# Fitting a Nanobody to an Exposed Tryptophan and Its Charged Neighbors

A tryptophan that stands in a protein's surface loop offers a binder a broad aromatic face, but the polar and charged groups around it must be satisfied too. The target here, a glutaredoxin-like domain (DUF836) from the pseudomallei group, poses this problem. Its tryptophan lies beside an arginine, and a short walk away are a nonpolar strand and a cluster of acids. The binder is a nanobody, a single antibody domain that reaches its target mainly through three loops, CDR1 to CDR3.

Structures and outcomes alike are computed, not measured: each change in binding reflects how favorably a structure prediction model rates that variant's interface. Residues are numbered sequentially along each chain shown.

Target sequence: MSSAARFTLYGRGWCHLCDDMRDALAPVAAEFSAGVDYVDIDADPALVARYDEDVPVLLLDGIEVCRHRFDDARVREALARRAP

Starting nanobody: QVQLQESGGGLVQPGGSLRLSCAASGLTFSIYAFGWFRQAPGKEREFVAMISPSGSRTDYADSVKGRFTISRDNGKNTVYLQMDSLKPEDTAVYYCAAINVRDYPFYSYDDFDSWGQGTQVTVSS

Predicted structure:
Amino acid sequence: MSSAARFTLYGRGWCHLCDDMRDALAPVAAEFSAGVDYVDIDADPALVARYDEDVPVLLLDGIEVCRHRFDDARVREALARRAP
Amino acid sequence: QVQLQESGGGLVQPGGSLRLSCAASGLTFSIYAFGWFRQAPGKEREFVAMISPSGSRTDYADSVKGRFTISRDNGKNTVYLQMDSLKPEDTAVYYCAAINVRDYPFYSYDDFDSWGQGTQVTVSS
């Protein structure tokens, strides 16, 4: 059995798209018992340099799944590829 | 512990200017976002302005856009609110507020958890 799925959501405060992605992701992550790490890029200059105008960016196990808006189909496809 | 101390308030005539300062201590300034809020007597506290940790992102209440400017000096651990073209409606106690964006990702205006004591601004002829 692989370890439990883990999402990373790069975003920032005062960001409606980031809030929308978080809100859309939460029930799907719960359905699959996946962990979610929420990371505010403004706390880290290297992350700002990488993701500044691109947030929100959603990764599953370190691999980007979608950005800007939640893509339910791609997220569920990525989760399905992990399961035996 | 986070300490925020506002200064620079006072009495000013309509059309005048004031600059508020918020000295911050007990924190790693560079990972905090800051905001200014105000409360007039008998009214709820309202959002005025915010600034991101780097200073690159700011936002303002519609009622103050074009007249107020928030800024920060990370070398002095200080946040400022330049208030120009002041109106009687701007009369209020102004509060500095802060939030650690590393500990509280994806914050909004109602998440600020560290507050100063406030400084009075009175705009009157």

In the starting model, the target's Trp14 is the hub. Binder residues Phe47 (framework), Met50, Arg57 and Asp59 (CDR2), and Tyr107, Tyr109 and Phe112 (CDR3) all touch it. Binder Phe106 lies against target Leu9, Gly11, Arg12, Cys18, Arg22 and Tyr38, while Pro53, Val101, Arg102 and Pro105 meet the region of Tyr38, Asp40, Asp42 and Ala43. Each candidate below is compared with the incumbent, the best design so far.

## p.Arg102Leu

Once the p.Arg102Leu variant is adopted, the binder is predicted to bind the target more loosely. Arg102, in CDR3, uses its side chain to hydrogen-bond the backbone of target Ala43. Leucine still touches Ala43 but cannot make that bond, and the lost polar contact probably explains the decline. The starting design remains the incumbent.

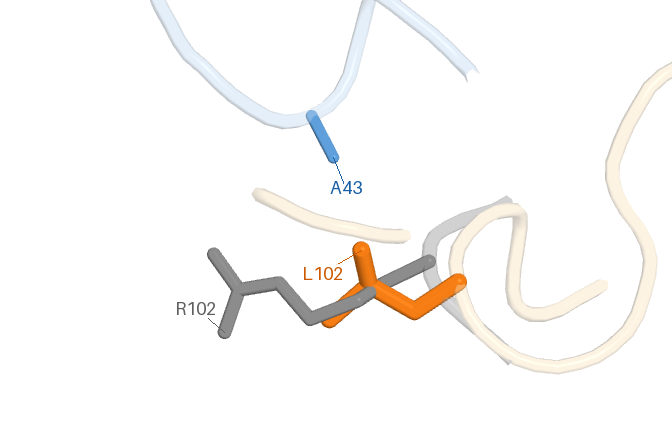
Close-up of p.Arg102Leu beside target Ala43, with the old side chain in gray, the new one in orange and the target residue in blue. Only one of the repeated predictions is pictured each time, with dashes for its possible hydrogen bonds; the text counts only contacts that most of the models share.

## p.Phe106Trp

The p.Phe106Trp variant's affinity probably sinks far below the incumbent's. Phe106 sits in CDR3 amid a largely nonpolar set of target residues, including Leu9, Gly11 and Tyr38. With tryptophan, the model settles on no reliable placement, so there are no new contacts to interpret. The larger ring system may simply be too big for the space. The substitution is dropped.

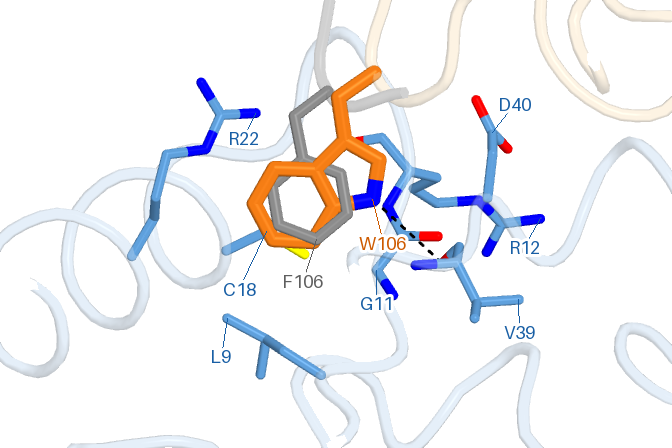
Close-up of p.Phe106Trp, with target Leu9, Gly11, Arg12, Cys18, Arg22, Val39 and Asp40.

## p.Pro53Leu

With p.Pro53Leu, the affinity of the binder for the target is predicted to fall sharply. Pro53, in CDR2, rests against target Asp42. The leucine variant yields no trustworthy pose; a bulkier nonpolar side chain gains little from an acidic neighbor, which may contribute. The incumbent is unchanged.

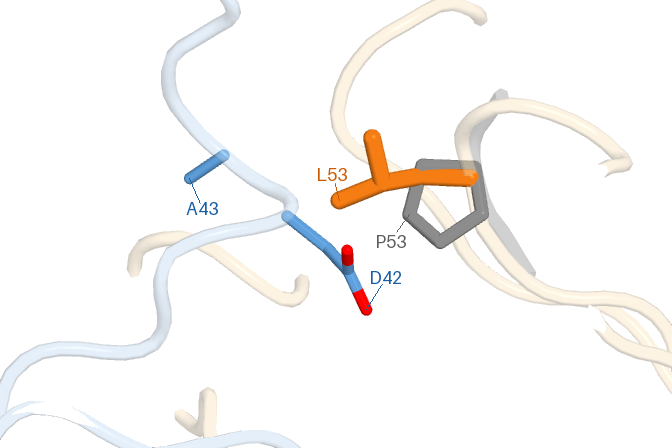
Close-up of p.Pro53Leu, laid onto the earlier design's pose, with target Asp42 and Ala43.

## p.Tyr107Pro

In the p.Tyr107Pro variant, the interaction with the target is predicted to be strengthened. Tyr107, in CDR3, touches target Gly13 and Trp14 and shares a backbone-to-backbone hydrogen bond with Trp14. Proline keeps all of these. Around it, binder Ala33 gains contact with Trp14 and Phe106 with Asp40, while Phe47 and Asp59 let go of Trp14, Asp59 giving up a hydrogen bond. This exchange does not by itself account for the gain, though proline's smaller side chain may allow the closer fit elsewhere. The proline variant becomes the incumbent.

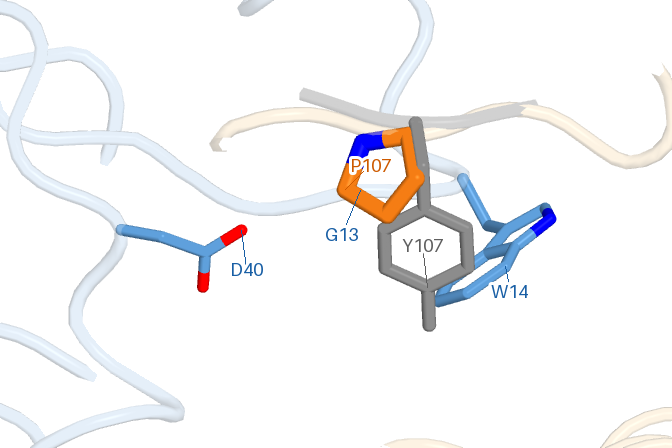
Close-up of p.Tyr107Pro, with target Gly13, Trp14 and Asp40.

## p.Phe106Tyr

Following p.Phe106Tyr, the target is expected to be bound far worse than by the incumbent. In the incumbent, Phe106 touches target Leu9, Gly11, Arg12, Tyr38 and Asp40, and its backbone hydrogen-bonds Asp40. Tyrosine preserves the aromatic ring but adds a hydroxyl, and the model no longer finds a dependable pose. A polar group in a mostly nonpolar setting is a plausible cause. The substitution is not kept.

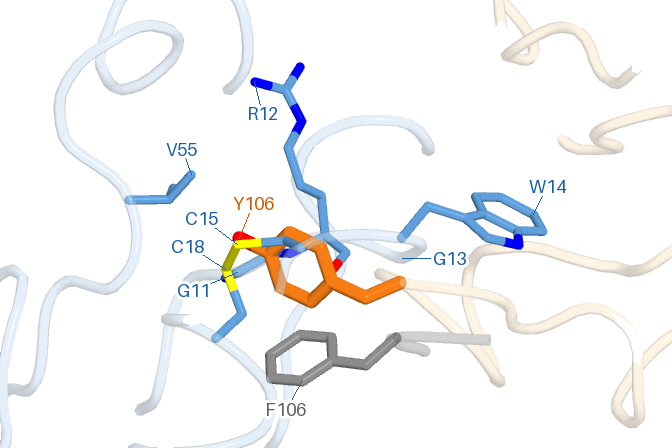
Close-up of p.Phe106Tyr, laid onto the earlier design's pose, with target Gly11, Arg12, Gly13, Trp14, Cys15, Cys18 and Val55.

## p.Pro105Arg

Once the p.Pro105Arg variant is adopted, the binder is predicted to bind the target more loosely. Pro105, in CDR3, sits against target Tyr38 and Asp40. Arginine keeps the Tyr38 contact, loses Asp40, and gains a hydrogen bond from its backbone to Arg22. Nearby, Phe106 gives up its contact and backbone hydrogen bond with Asp40 but gains Cys18, and Val101 leaves Asp42. The long, charged side chain probably disturbs a compact fit. The incumbent stands.

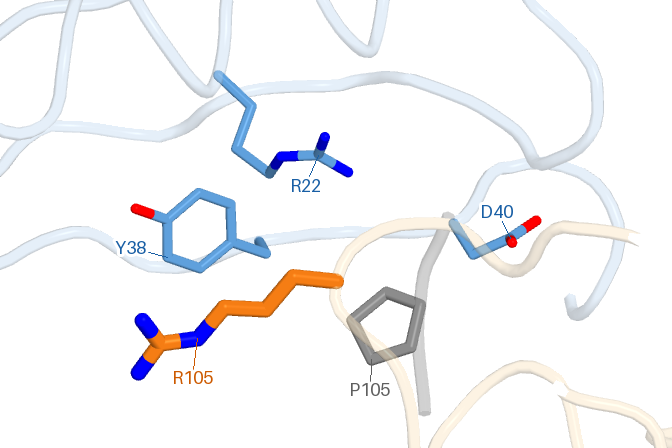
Close-up of p.Pro105Arg, with target Arg22, Tyr38 and Asp40.

## p.Pro107Trp

The p.Pro107Trp variant's affinity probably sinks below the incumbent's. Tryptophan retains proline's contacts with target Gly13 and Trp14, along with the backbone hydrogen bond. The difference lies around it: Phe47 and Asp59 return to Trp14, while Ala33 leaves it and Phe106 loses both its contact and its hydrogen bond with Asp40. The bulk of tryptophan may favor this older arrangement. Proline stays.

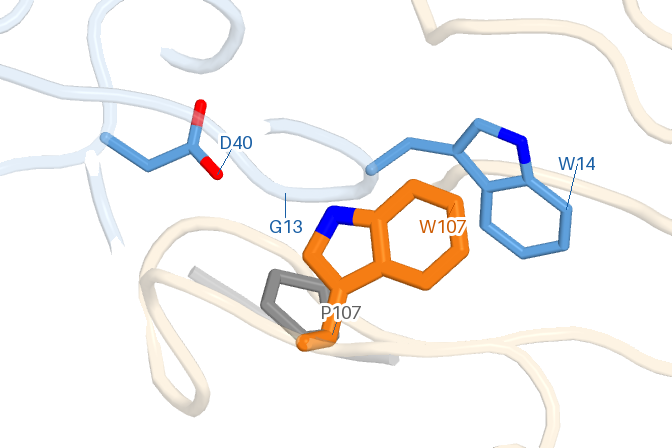
Close-up of p.Pro107Trp, with target Gly13, Trp14 and Asp40.

## p.Pro107Gln

With p.Pro107Gln, the affinity of the binder for the target is predicted to fall sharply. Glutamine replaces a compact nonpolar side chain with a longer polar one next to target Gly13 and Trp14. No well-defined pose emerges, so the contacts offer no explanation, but the added polarity may be unwelcome beside Trp14. The incumbent remains.

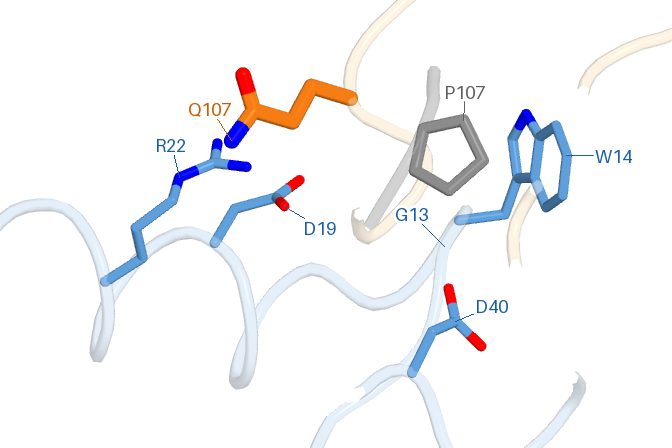
Close-up of p.Pro107Gln, laid onto the earlier design's pose, with target Gly13, Trp14, Asp19, Arg22 and Asp40.

## p.Phe112Leu

In the p.Phe112Leu variant, the interaction with the target is predicted to be greatly weakened. Phe112, near the end of CDR3, places its ring against target Trp14. Leucine is nonpolar too, but it has no ring, and the model cannot place the variant reliably. The loss of an aromatic partner for Trp14 is the likeliest reason. Phenylalanine is retained.

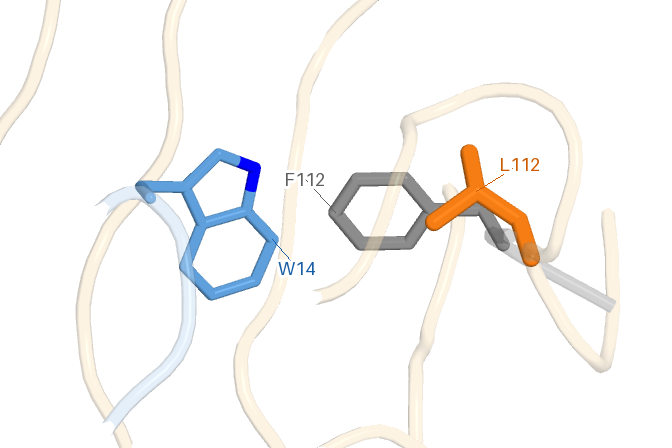
Close-up of p.Phe112Leu, laid onto the earlier design's pose, with target Trp14.

## p.Pro107Arg

Following p.Pro107Arg, the target is expected to be bound far worse than by the incumbent. The backbone hydrogen bond with target Trp14 survives, but the arginine side chain touches neither Gly13 nor Trp14 as proline does. Binder Arg57 picks up a contact with Trp14, which evidently does not compensate in the model. A long, charged side chain seems a poor substitute for a compact nonpolar one. The substitution is discarded.

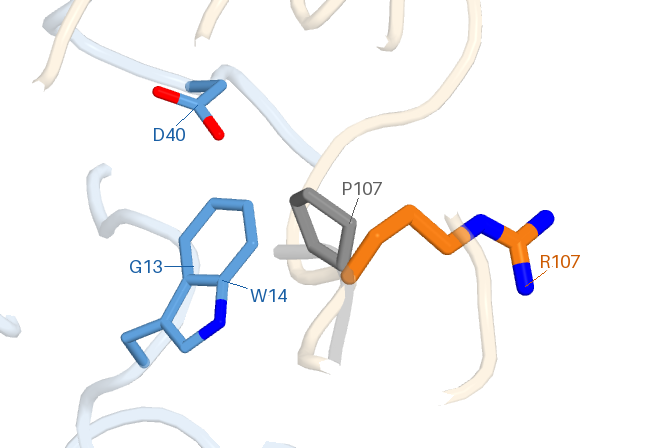
Close-up of p.Pro107Arg, with target Gly13, Trp14 and Asp40.

## p.Arg57Gln

Once the p.Arg57Gln variant is adopted, the binder is predicted to bind the target more tightly. Arg57, in CDR2, has mixed relations with the target: a salt bridge with Asp42 and side-chain hydrogen bonds to the backbone of Gly13 and Trp14, but also a like charge close to Arg12. Glutamine keeps only the hydrogen bond to Gly13. Since favorable contacts are lost as well, the gain probably comes from removing the repulsion with Arg12. The new incumbent carries both Pro107 and Gln57.

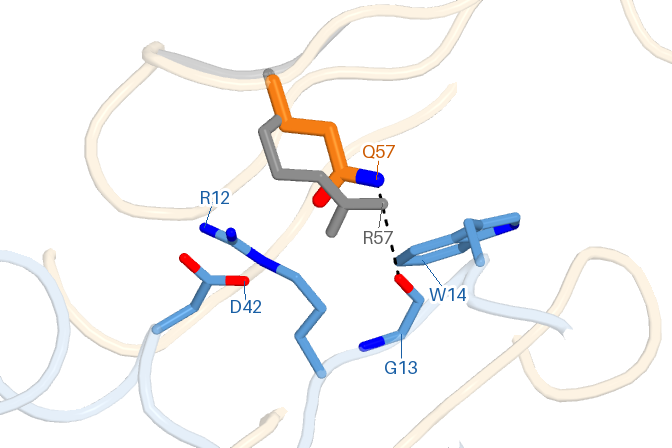
Close-up of p.Arg57Gln, with target Arg12, Gly13, Trp14 and Asp42.

## p.Val101Tyr

The p.Val101Tyr variant's affinity probably sinks far below the incumbent's. Val101, in CDR3, is a small side chain touching target Asp40, Asp42 and Ala43. The model gives no reliable pose for tyrosine, whose much greater size may not be accommodated there. Valine stays.

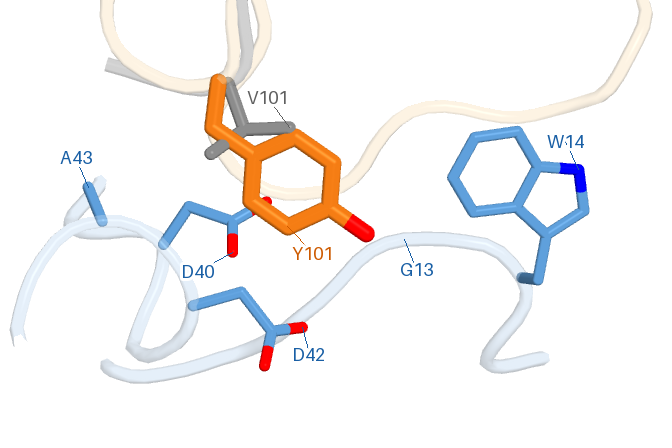
Close-up of p.Val101Tyr, laid onto the earlier design's pose, with target Gly13, Trp14, Asp40, Asp42 and Ala43.

## p.Phe106His

With p.Phe106His, the affinity of the binder for the target is predicted to fall sharply. Phe106 now also touches target Tyr10, besides Leu9, Gly11, Arg12, Tyr38 and Asp40. Histidine is aromatic but smaller and polar, and its placement is left unresolved. Its polarity probably suits these largely nonpolar surroundings badly. The incumbent is unchanged.

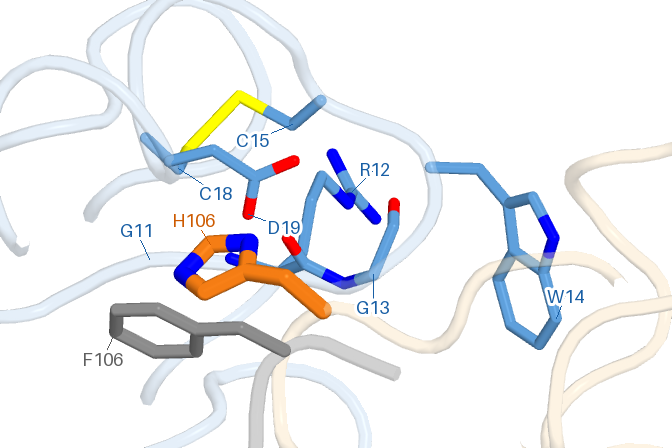
Close-up of p.Phe106His, laid onto the earlier design's pose, with target Gly11, Arg12, Gly13, Trp14, Cys15, Cys18 and Asp19.

## p.Val101Phe

In the p.Val101Phe variant, the interaction with the target is predicted to be greatly weakened. Phenylalanine lacks tyrosine's hydroxyl, yet it too leaves the model without a credible pose beside Asp40, Asp42 and Ala43. Size is therefore the more likely difficulty at this position. Valine is kept.

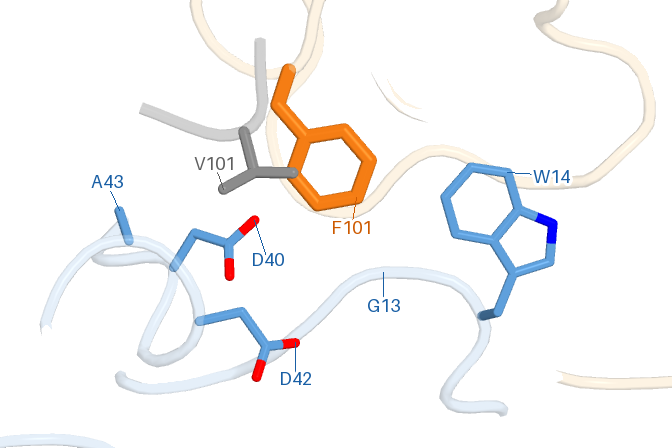
Close-up of p.Val101Phe, with target Gly13, Trp14, Asp40, Asp42 and Ala43.

## p.Pro107Tyr

Following p.Pro107Tyr, the target is expected to be bound far worse than by the incumbent. This restores the starting residue, now alongside Gln57. Tyrosine keeps the contacts with target Gly13 and Trp14 and the backbone hydrogen bond, and Phe47 and Asp59 rejoin Trp14. In exchange, Ala33 leaves Trp14, Gln57 loses its hydrogen bond to Gly13, and Phe106 loses its backbone hydrogen bond to Asp40. The larger side chain may be what displaces these neighbors. Proline remains.

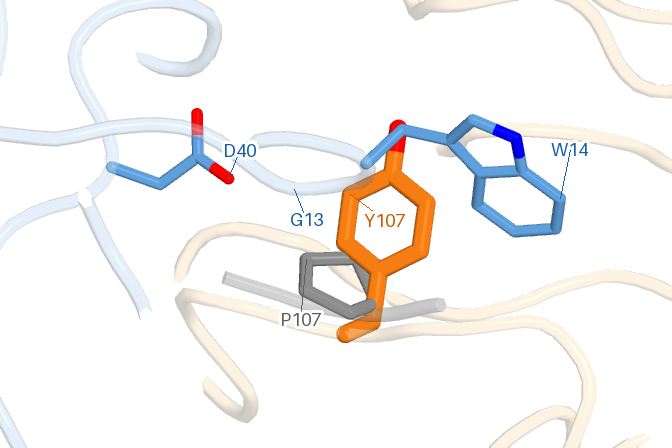
Close-up of p.Pro107Tyr, with target Gly13, Trp14 and Asp40.

## p.Phe106Arg

Once the p.Phe106Arg variant is adopted, the binder is predicted to bind the target far more loosely. The substitution puts a positive charge where a nonpolar ring lies close to target Arg12. No convincing pose results, and repulsion from Arg12 may be part of the reason. Phenylalanine is retained.

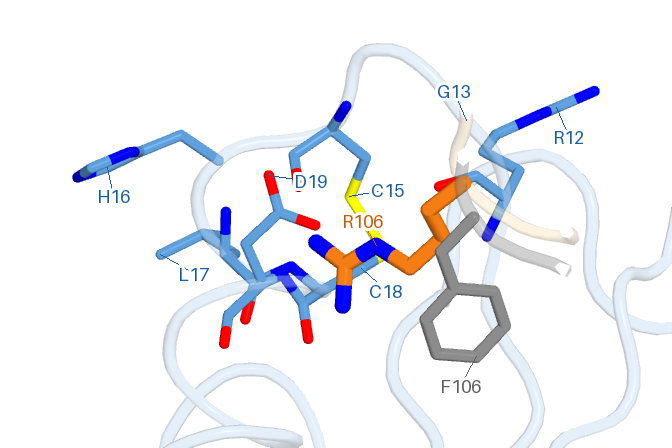
Close-up of p.Phe106Arg, laid onto the earlier design's pose, with target Arg12, Gly13, Cys15, His16, Leu17, Cys18 and Asp19.

## p.Tyr109Lys

The p.Tyr109Lys variant's affinity probably sinks below the incumbent's. Tyr109, in CDR3, rests on target Trp14; lysine holds no lasting contact with the target. Gln57 also trades its hydrogen bond with Gly13 for contact with Arg12, and Phe106 loses Tyr10. The missing aromatic ring against Trp14 is the probable cause. The substitution is not carried forward.

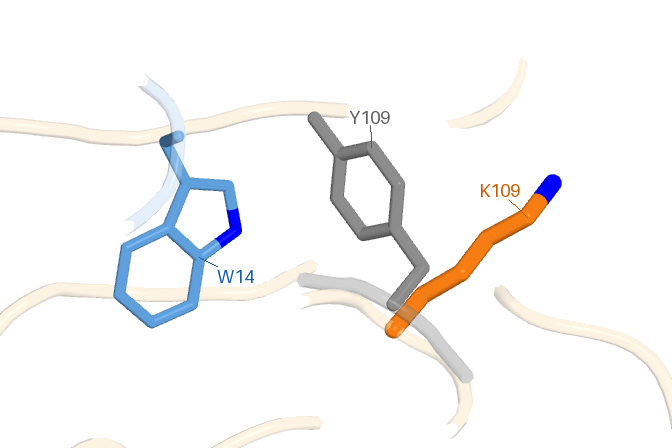
Close-up of p.Tyr109Lys, with target Trp14.

## The Resulting Design

The best design is the starting nanobody with p.Tyr107Pro and p.Arg57Gln. It is predicted to bind far better than the start, and its modelled interface is a confident one, though whether it binds in reality is unknown.

Final nanobody: QVQLQESGGGLVQPGGSLRLSCAASGLTFSIYAFGWFRQAPGKEREFVAMISPSGSQTDYADSVKGRFTISRDNGKNTVYLQMDSLKPEDTAVYYCAAINVRDYPFPSYDDFDSWGQGTQVTVSS

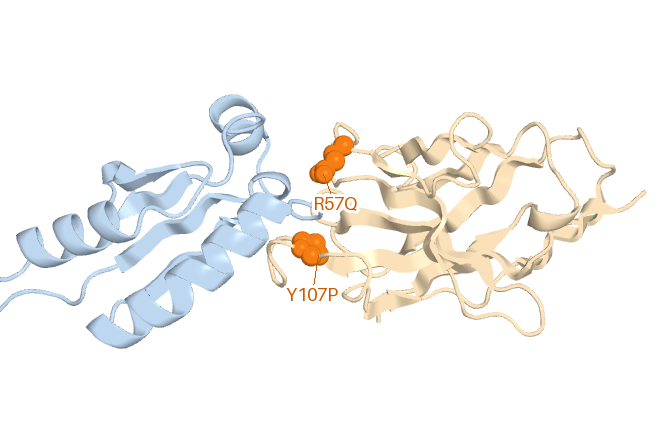
The whole final complex, with the target in pale blue, the binder in pale orange and the side chains that differ from the start as orange spheres.

## What This Target Wants from a Binder

The predictions favor aromatic side chains against target Trp14: Phe112 and Tyr109 each lose ground when the ring is removed. Position 107, beside Gly13 and Trp14, favors compact proline over tyrosine, tryptophan, glutamine and arginine. Position 106 carries the nonpolar strand region and favors phenylalanine itself; tryptophan, tyrosine, histidine and arginine all fare far worse, so neither added bulk nor polarity is advisable.

Near the acids and Ala43, position 101 favors small valine over large aromatics, and prolines at 53 and 105 are preferred to the single alternative tried at each. Arginine at 102 is favored over leucine, but that comparison was made only in the starting design, and in the final model Arg102 touches Ala43 without the earlier hydrogen bond. At position 57, near Arg12, a neutral side chain able to hydrogen-bond Gly13 is favored over a positive one, even at the price of a salt bridge with Asp42. The broader caution is to weigh every charge against all its neighbors, not just its best partner.